Substitutions in a minibinder against an HTH arsR-type domain-containing protein from Agromyces

The target sequence: MDPAAHPFAVLADPIGRRIVEVLAVGEHSAATLVEVLGMEFGLSRTAVSHRLGTLRRLGVVSAGVDPAEPRSRSYRLEHEFVGALEAETERVLRAFDHRYGSAERRAPLVDPPRPCRRIGGDDPESSCAAWRT

The starting binder: RSEREEFRELFQFLYIFLLIRARRAAERNGDNAEEEVEEIARELEEAARRIDGPDEMYEFFRQVRRIIRRLA

Structure prediction before any mutation:
Amino acid sequence: MDPAAHPFAVLADPIGRRIVEVLAVGEHSAATLVEVLGMEFGLSRTAVSHRLGTLRRLGVVSAGVDPAEPRSRSYRLEHEFVGALEAETERVLRAFDHRYGSAERRAPLVDPPRPCRRIGGDDPESSCAAWRT
Amino acid sequence: RSEREEFRELFQFLYIFLLIRARRAAERNGDNAEEEVEEIARELEEAARRIDGPDEMYEFFRQVRRIIRRLA
Repeated sequence: MDPAAHPFAVLADPIGRRIVEVLAVGEHSAATLVEVLGMEFGLSRTAVSHRLGTLRRLGVVSAGVDPAEPRSRSYRLEHEFVGALEAETERVLRAFDHRYGSAERRAPLVDPPRPCRRIGGDDPESSCAAWRT
Repeated sequence: RSEREEFRELFQFLYIFLLIRARRAAERNGDNAEEEVEEIARELEEAARRIDGPDEMYEFFRQVRRIIRRLA
């Protein structure tokens, strides 16, 4: 696999991650992706199209043509990319299972998350802020 | 990398992984995929909010395993 196409590399980029998130729940038109990414990141149509082209070239997404509207393009996640994402997720889950999965042997966190009752909190002074970065 | 950074990356992967699985399960069952996906997202977010130490981390992964079994 091309290193740039590896799920770790793709999801490290916030824009690429958001595209993958949107497409995880269904096929979507380029117009929908432009709307979402424009609203959330301020990206132009041209910038979104360029990013989609990059992801398509990397084998992360593919584009299809709506038979009823030939000028429309719909995007979906590539099967092989989804498979790679699933394999990486399972590999990391096994590592966490080893650390936390047995009452007999529960390794302490090496560098534990800060105590926090919510993830993604907006307060930069709360311990939850460390979870978003 | 610290465990906080590692967990944040895992959470991002896991979130997308479970959304894909929830969509597939809803499609297999003839259910509304949007509703199933929203429910999974809420469950995962709420479980993650409870994490404030190793015991809650264990419970989080127990909840994740339960969701995976439900979506299998």

Every structure and change in binding described here comes from computer prediction, with nothing measured at the bench.

We begin with Asp55Gln, which comes out level with the starting design in the prediction. Asp55, in the binder's third helix, forms a salt bridge with Arg106 in a target loop. Neutral glutamine finds no lasting partner, and binder Glu6, Phe7 and Glu9 also lose hydrophobic contacts. The bridge appears dispensable, and the starting design remains the incumbent, our best so far.

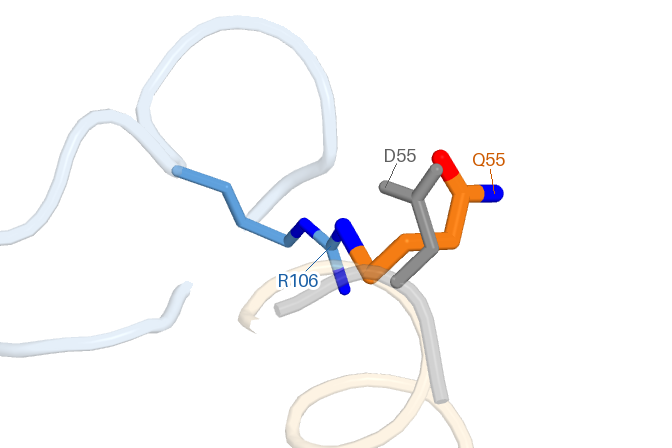
Asp55Gln beside target Arg106, with the old side chain in gray, the new one in orange and target residues in blue. Dashes in these pictures mark polar contacts in a single prediction; the text follows the consensus of the predictions, so the two can differ.

Arg21Lys is a poorer predicted binder. Arg21, in the binder's first helix, pairs with the target's Glu86, and with lysine the complex cannot be placed reliably. The charge is unchanged, so arginine's reach and its broad hydrogen-bonding tip may be what counts.

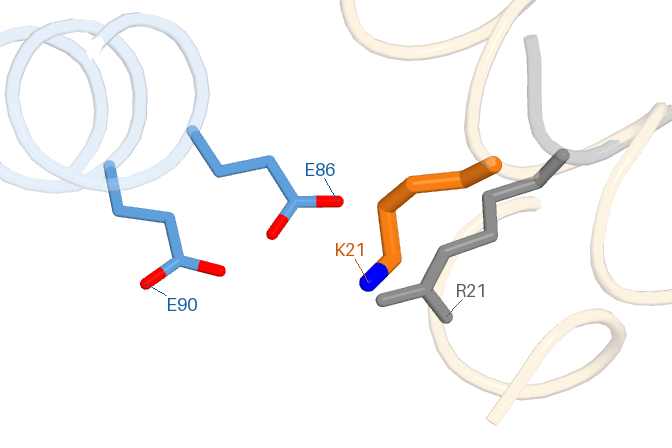
Arg21Lys with target Glu86 and Glu90.

Arg4Met comes out behind in the prediction. Arg4, near the start of the first helix, has no persistent partner on the target, yet methionine leaves the binding mode uncertain. The contacts do not explain this loss.

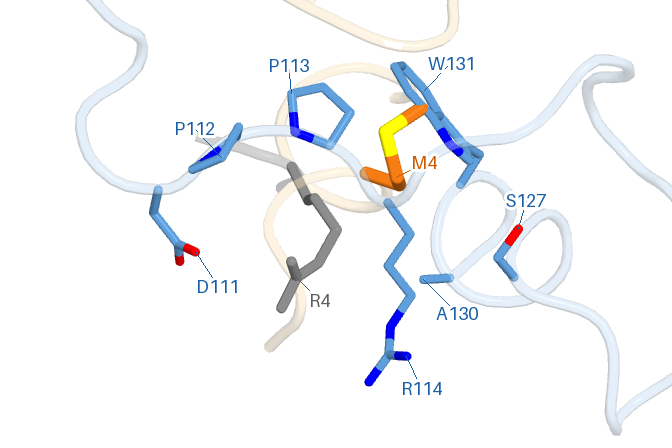
Arg4Met, laid onto the incumbent's pose, with target Asp111 to Arg114 and Trp131.

Leu14Thr is a far poorer predicted binder. Leu14, midway along the first helix, only grazes target Thr89 and Leu93, but the variant has no dependable docking arrangement. Threonine is smaller, more polar and less suited to a helix, so it may weaken the structure supporting the binding face.

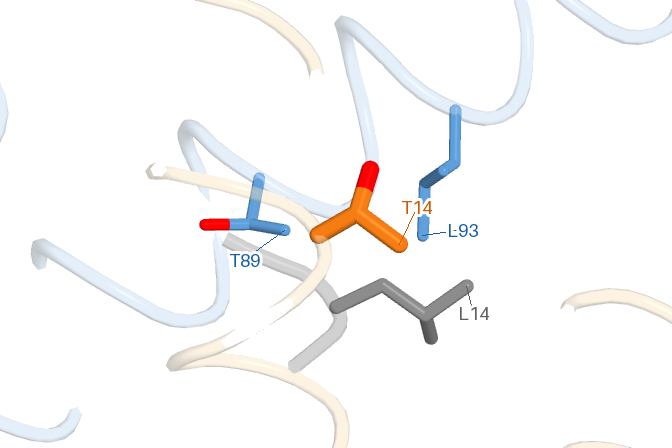
Leu14Thr with target Thr89 and Leu93.

With Tyr58Ser, the prediction puts the variant behind. Tyr58 extends from the binder's third helix to lie against target Tyr100, Gly101 and Arg106. Serine yields no trustworthy placement, plausibly because it cannot cover the surface that the ring does.

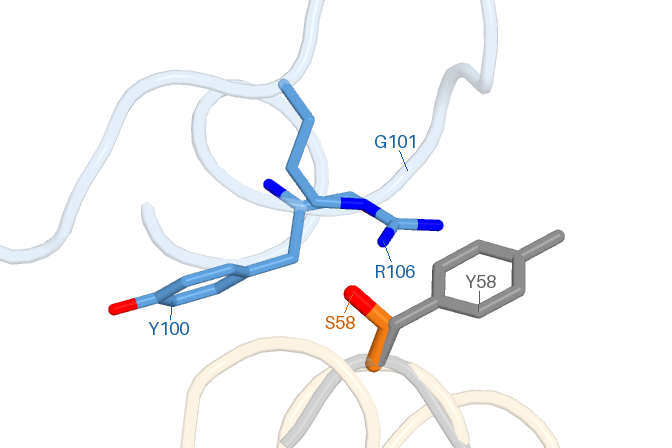
Tyr58Ser, laid onto the incumbent's pose, with target Tyr100, Gly101 and Arg106.

Val37Ala is a better predicted binder. Valine, in the binder's second helix, rests against target Val25, whereas alanine just brushes it. The binder shifts, and its Glu3 loses a salt bridge to target Arg99. Lost contacts hardly explain a gain, but a smaller side chain may let the helices settle more comfortably. We carry Ala37 forward in the new incumbent.

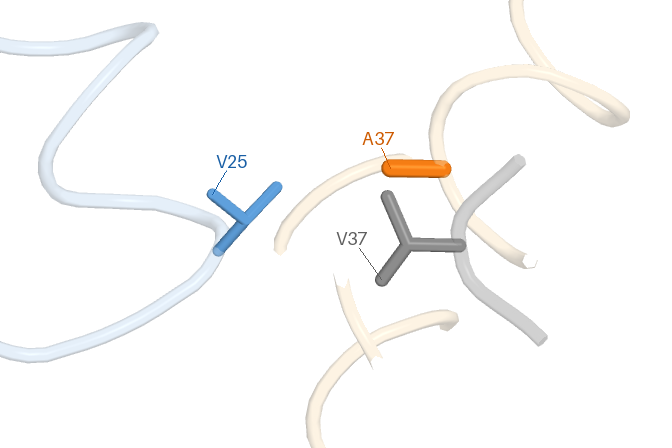
Val37Ala with target Val25.

Ile20Gln falls far behind in the prediction. Ile20, on the binder's first helix, sits against target Ala24 and Val82, and glutamine leaves the complex unresolved. This nonpolar patch probably offers an amide little to replace the hydrogen bonds it makes in water.

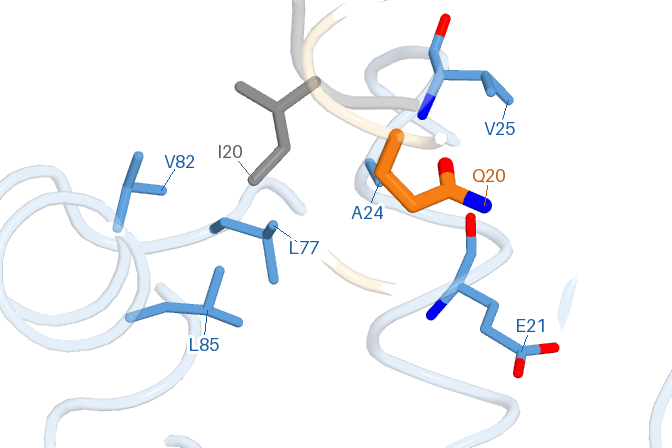
Ile20Gln, laid onto the incumbent's pose, with target residues including Ala24, Leu77 and Val82.

Phe7Trp makes a poorer predicted binder. In this incumbent, Phe7 of the first helix only skims target Phe96, and tryptophan makes fuller contact with it. That does not account for the loss, though the larger ring may be awkward to accommodate.

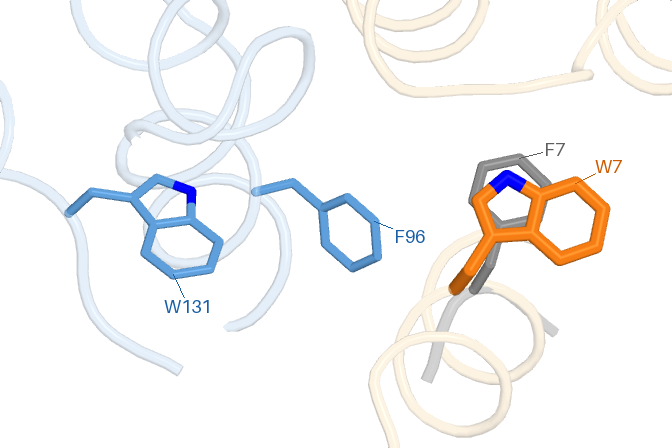
Phe7Trp with target Phe96 and Trp131.

Ile51Val leaves predicted binding about where it was. Ile51, in the loop before the binder's third helix, has a glancing contact with target Pro113. The shorter valine loses it and the binder moves, so this contact seems to matter little. The incumbent keeps isoleucine.

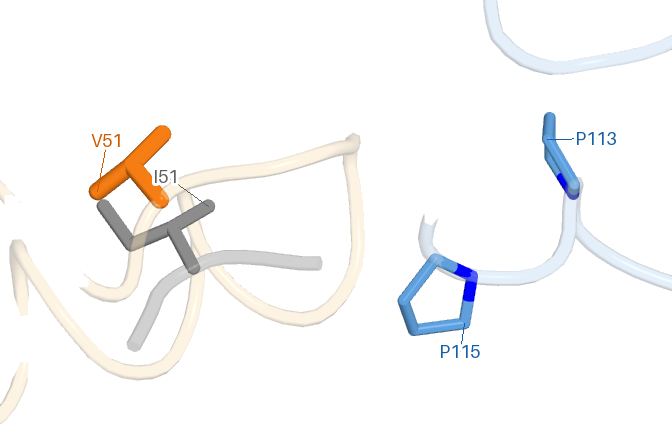
Ile51Val with target Pro113 and Pro115.

Phe13Ser comes out far ahead in the prediction. Phe13, in the binder's first helix, presses against target Pro7, Phe8, Leu11, Glu88 and Thr89. Serine stays against Phe8 and hydrogen-bonds to Thr89. Elsewhere, binder Glu3 regains its salt bridge to target Arg99, and binder Phe17 reaches target Glu90. One reading is that the ring crowds this spot, while a small hydroxyl side chain suits the threonine and lets the helix seat properly. The incumbent now carries Phe13Ser + Val37Ala.

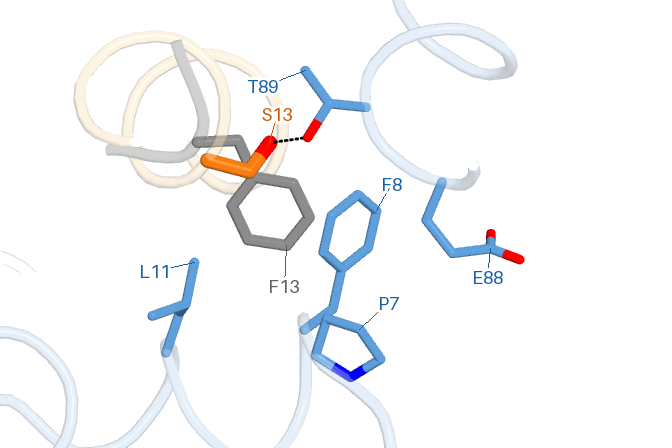
Phe13Ser with target Pro7, Phe8, Leu11, Glu88 and Thr89.

Glu3Val is a poorer predicted binder. Besides bridging to target Arg99, Glu3 now hydrogen-bonds to target Tyr100 and lies along Phe96 and Pro113. Valine manages only faint contact with Phe96, Arg99, Tyr100 and Asp111. This end of the helix seems to benefit from both glutamate's length and its carboxylate.

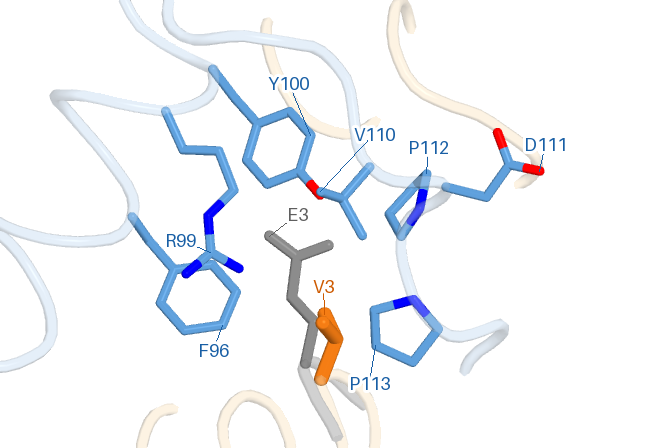
Glu3Val with target residues including Phe96, Arg99, Tyr100 and Pro113.

Arg8Lys ties with the incumbent in the prediction. Arg8, in the first helix, has no regular target partner, while lysine leans on target Trp131 and hydrogen-bonds to the backbone of Thr133. Binder Glu3 and Arg4 also gain hydrogen bonds to the backbone of target Val110 and Asp111, respectively. Perhaps these outlying segments are too mobile to repay the contact, and we keep arginine.

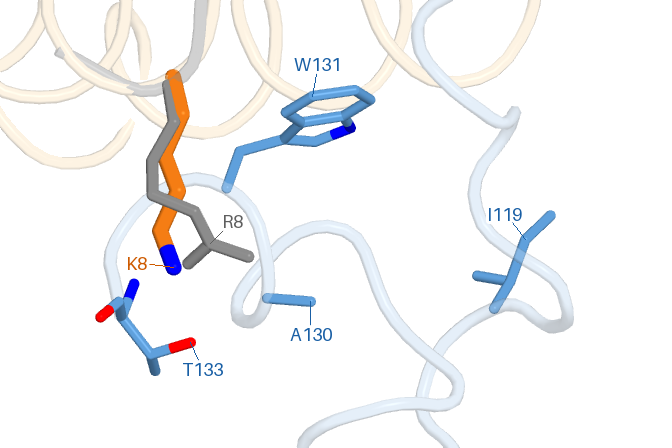
Arg8Lys with target Ile119, Ala130, Trp131 and Thr133.

Asp55Gln, now made in the current incumbent, again draws level in the prediction. The salt bridge to target Arg106 gives way to a light touch on Ala103, and the binder shifts. In both backgrounds, then, the bridge seems to add little. Asp55 stays.

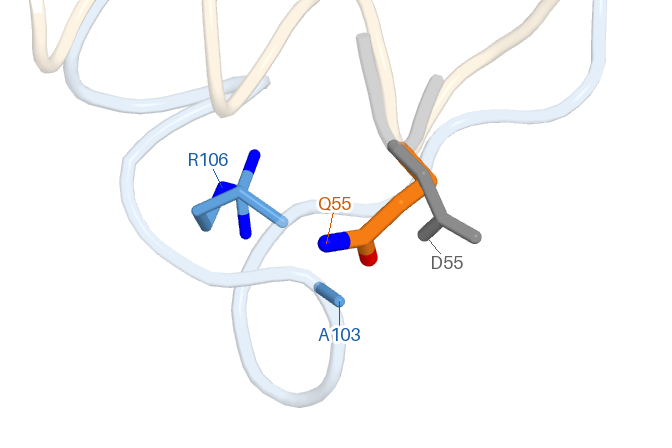
Asp55Gln with target Ala103 and Arg106.

Gln12Tyr is a much poorer predicted binder. Gln12, in the first helix, lies against target Arg17. Tyrosine keeps that contact and adds Trp131, while binder Tyr15 gains a hydrogen bond to target Glu21. However, binder Glu3 loses its hydrogen bond to target Tyr100, and binder Glu6 loses both Phe96 and its salt bridge to Arg99. The bulky ring may gain its local contacts by prying the start of the helix away.

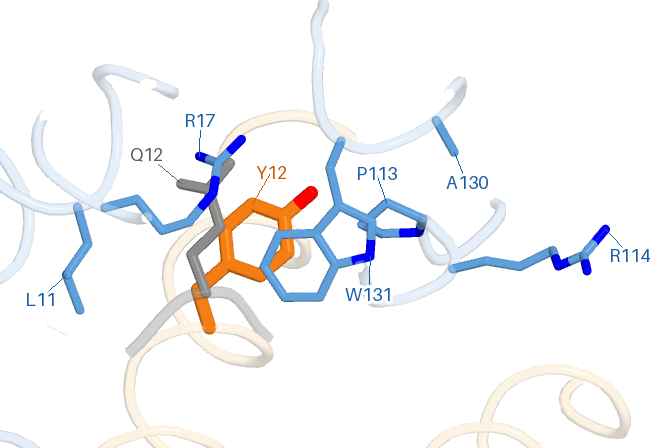
Gln12Tyr with target residues including Leu11, Arg17 and Trp131.

Phe7Leu trails the incumbent in the prediction. Phe7 now lies against target Phe96 and Pro115. Leucine keeps Phe96 but trades Pro115 for Pro112 and Pro113. Since tryptophan also lost ground, albeit in an earlier background, phenylalanine's particular size and flat shape may fit best.

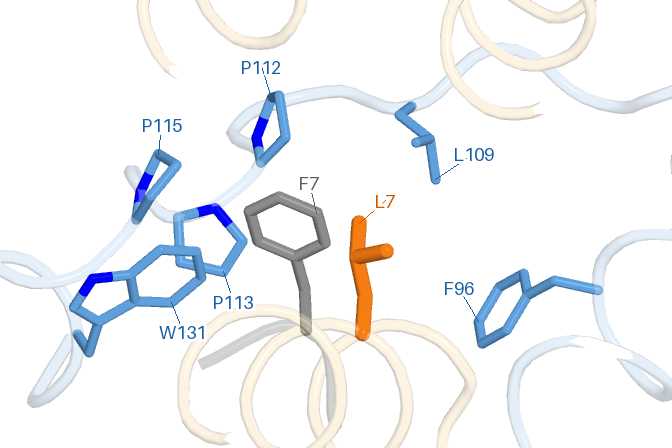
Phe7Leu with target residues including Phe96, Pro112, Pro113 and Pro115.

Ile20Met comes out far behind in the prediction. Where isoleucine meets target Ala24 and Val82, methionine gives no convincing complex. Polarity alone therefore cannot explain this position. Methionine and glutamine are both long and flexible, which suggests that the patch prefers a compact, branched hydrophobic side chain.

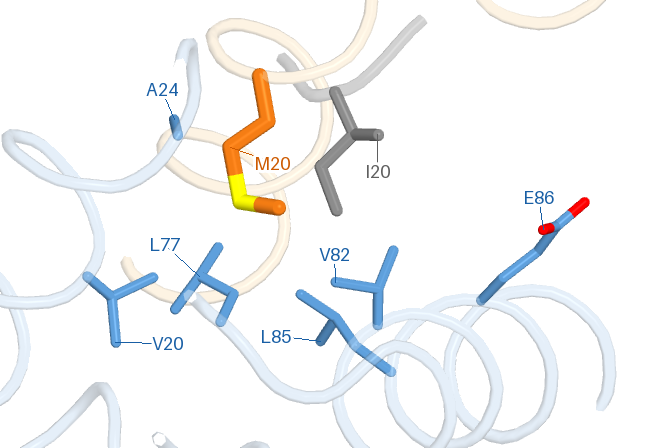
Ile20Met with target residues including Val20, Ala24, Val82 and Leu85.

Tyr15Asp is a far poorer predicted binder. Tyr15, in the first helix, rests against target Glu21. Aspartate forms a salt bridge with target Arg17 and touches Ile119, but it also brings negative charge close to Glu21. The binder shifts, its Glu6 and Leu10 leave target Phe96, and its Arg1 approaches the like-charged target Arg91. Repulsion and lost packing probably outweigh the new bridge and the other contacts gained.

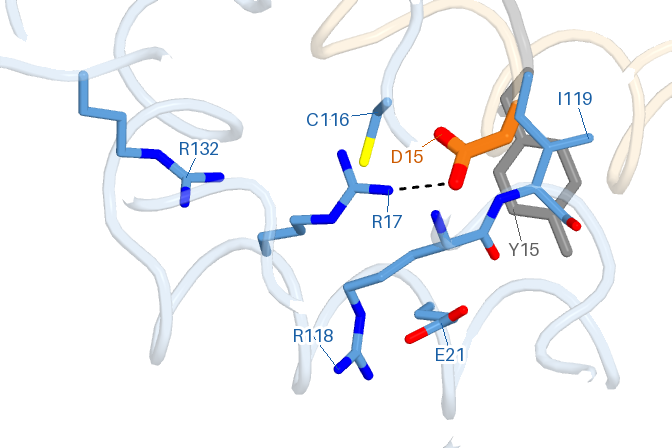
Tyr15Asp with target residues including Arg17, Glu21 and Ile119.

Leu19Ala drops far behind in the prediction. Leu19, beside Ile20 in the binder's first helix, covers target Ala24 and Val25, and with alanine the binder has no well-defined placement. A methyl group is probably too short to bury this nonpolar surface.

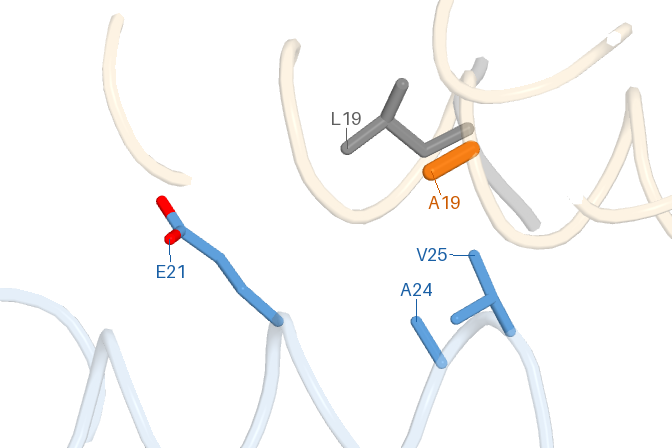
Leu19Ala with target Glu21, Ala24 and Val25.

Tyr58Leu is a poorer predicted binder. In this incumbent, Tyr58 lies over target Gly101, and leucine holds no lasting contact with the target. Taken with the serine result, this suggests that a long, flat ring is needed to reach the surface that glycine leaves open.

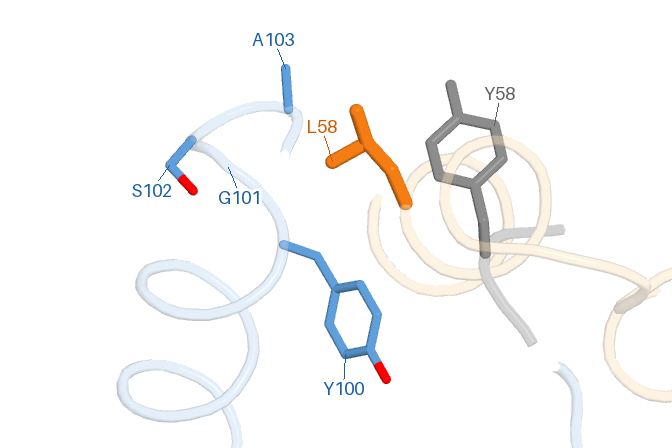
Tyr58Leu with target Tyr100, Gly101, Ser102 and Ala103.

The best design overall is Phe13Ser + Val37Ala, a far better predicted binder than the start, with a confidently modelled interface.

Its sequence: RSEREEFRELFQSLYIFLLIRARRAAERNGDNAEEEAEEIARELEEAARRIDGPDEMYEFFRQVRRIIRRLA

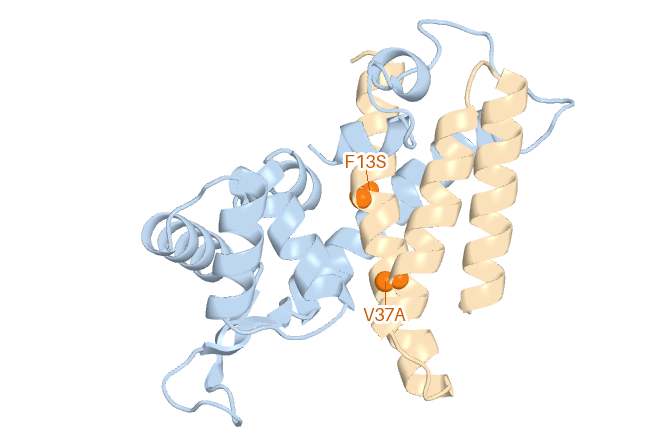
The final complex, with the target in pale blue, the binder in pale orange and the substituted side chains, Ser13 and Ala37, as orange spheres.

So what does this target want? The predictions favor a long first helix with closely fitted hydrophobic side chains. Binder Leu19 and Ile20 cover the target's Ala24, Val25 and Val82, Leu14 meets Thr89, and Phe7 meets Phe96. Each loses ground with every replacement tried. Binder Leu10, Ile16, Phe17 and Phe61 extend that surface in the model, although none was varied.

Around this face, the predictions favor glutamate at binder position 3 for target Arg99 and Tyr100, arginine at 21 for target Glu86 and Glu90, and tyrosine at 15 and 58 against target Glu21 and Gly101. Arg4 is preferred to methionine for reasons that remain unclear. Smaller side chains do better in two places: serine at 13, hydrogen-bonding to target Thr89, and alanine at 37, near target Val25. Positions 8, 51 and 55 tolerate the substitutions tried.

The predictions argue against bulky rings at 12 and 13, negative charge at 15, shortened side chains at 14, 19 and 58, and long, flexible ones at 20. They also caution against chasing extra contacts, since a new salt bridge or ring contact can come at the cost of the fit along the rest of the helix.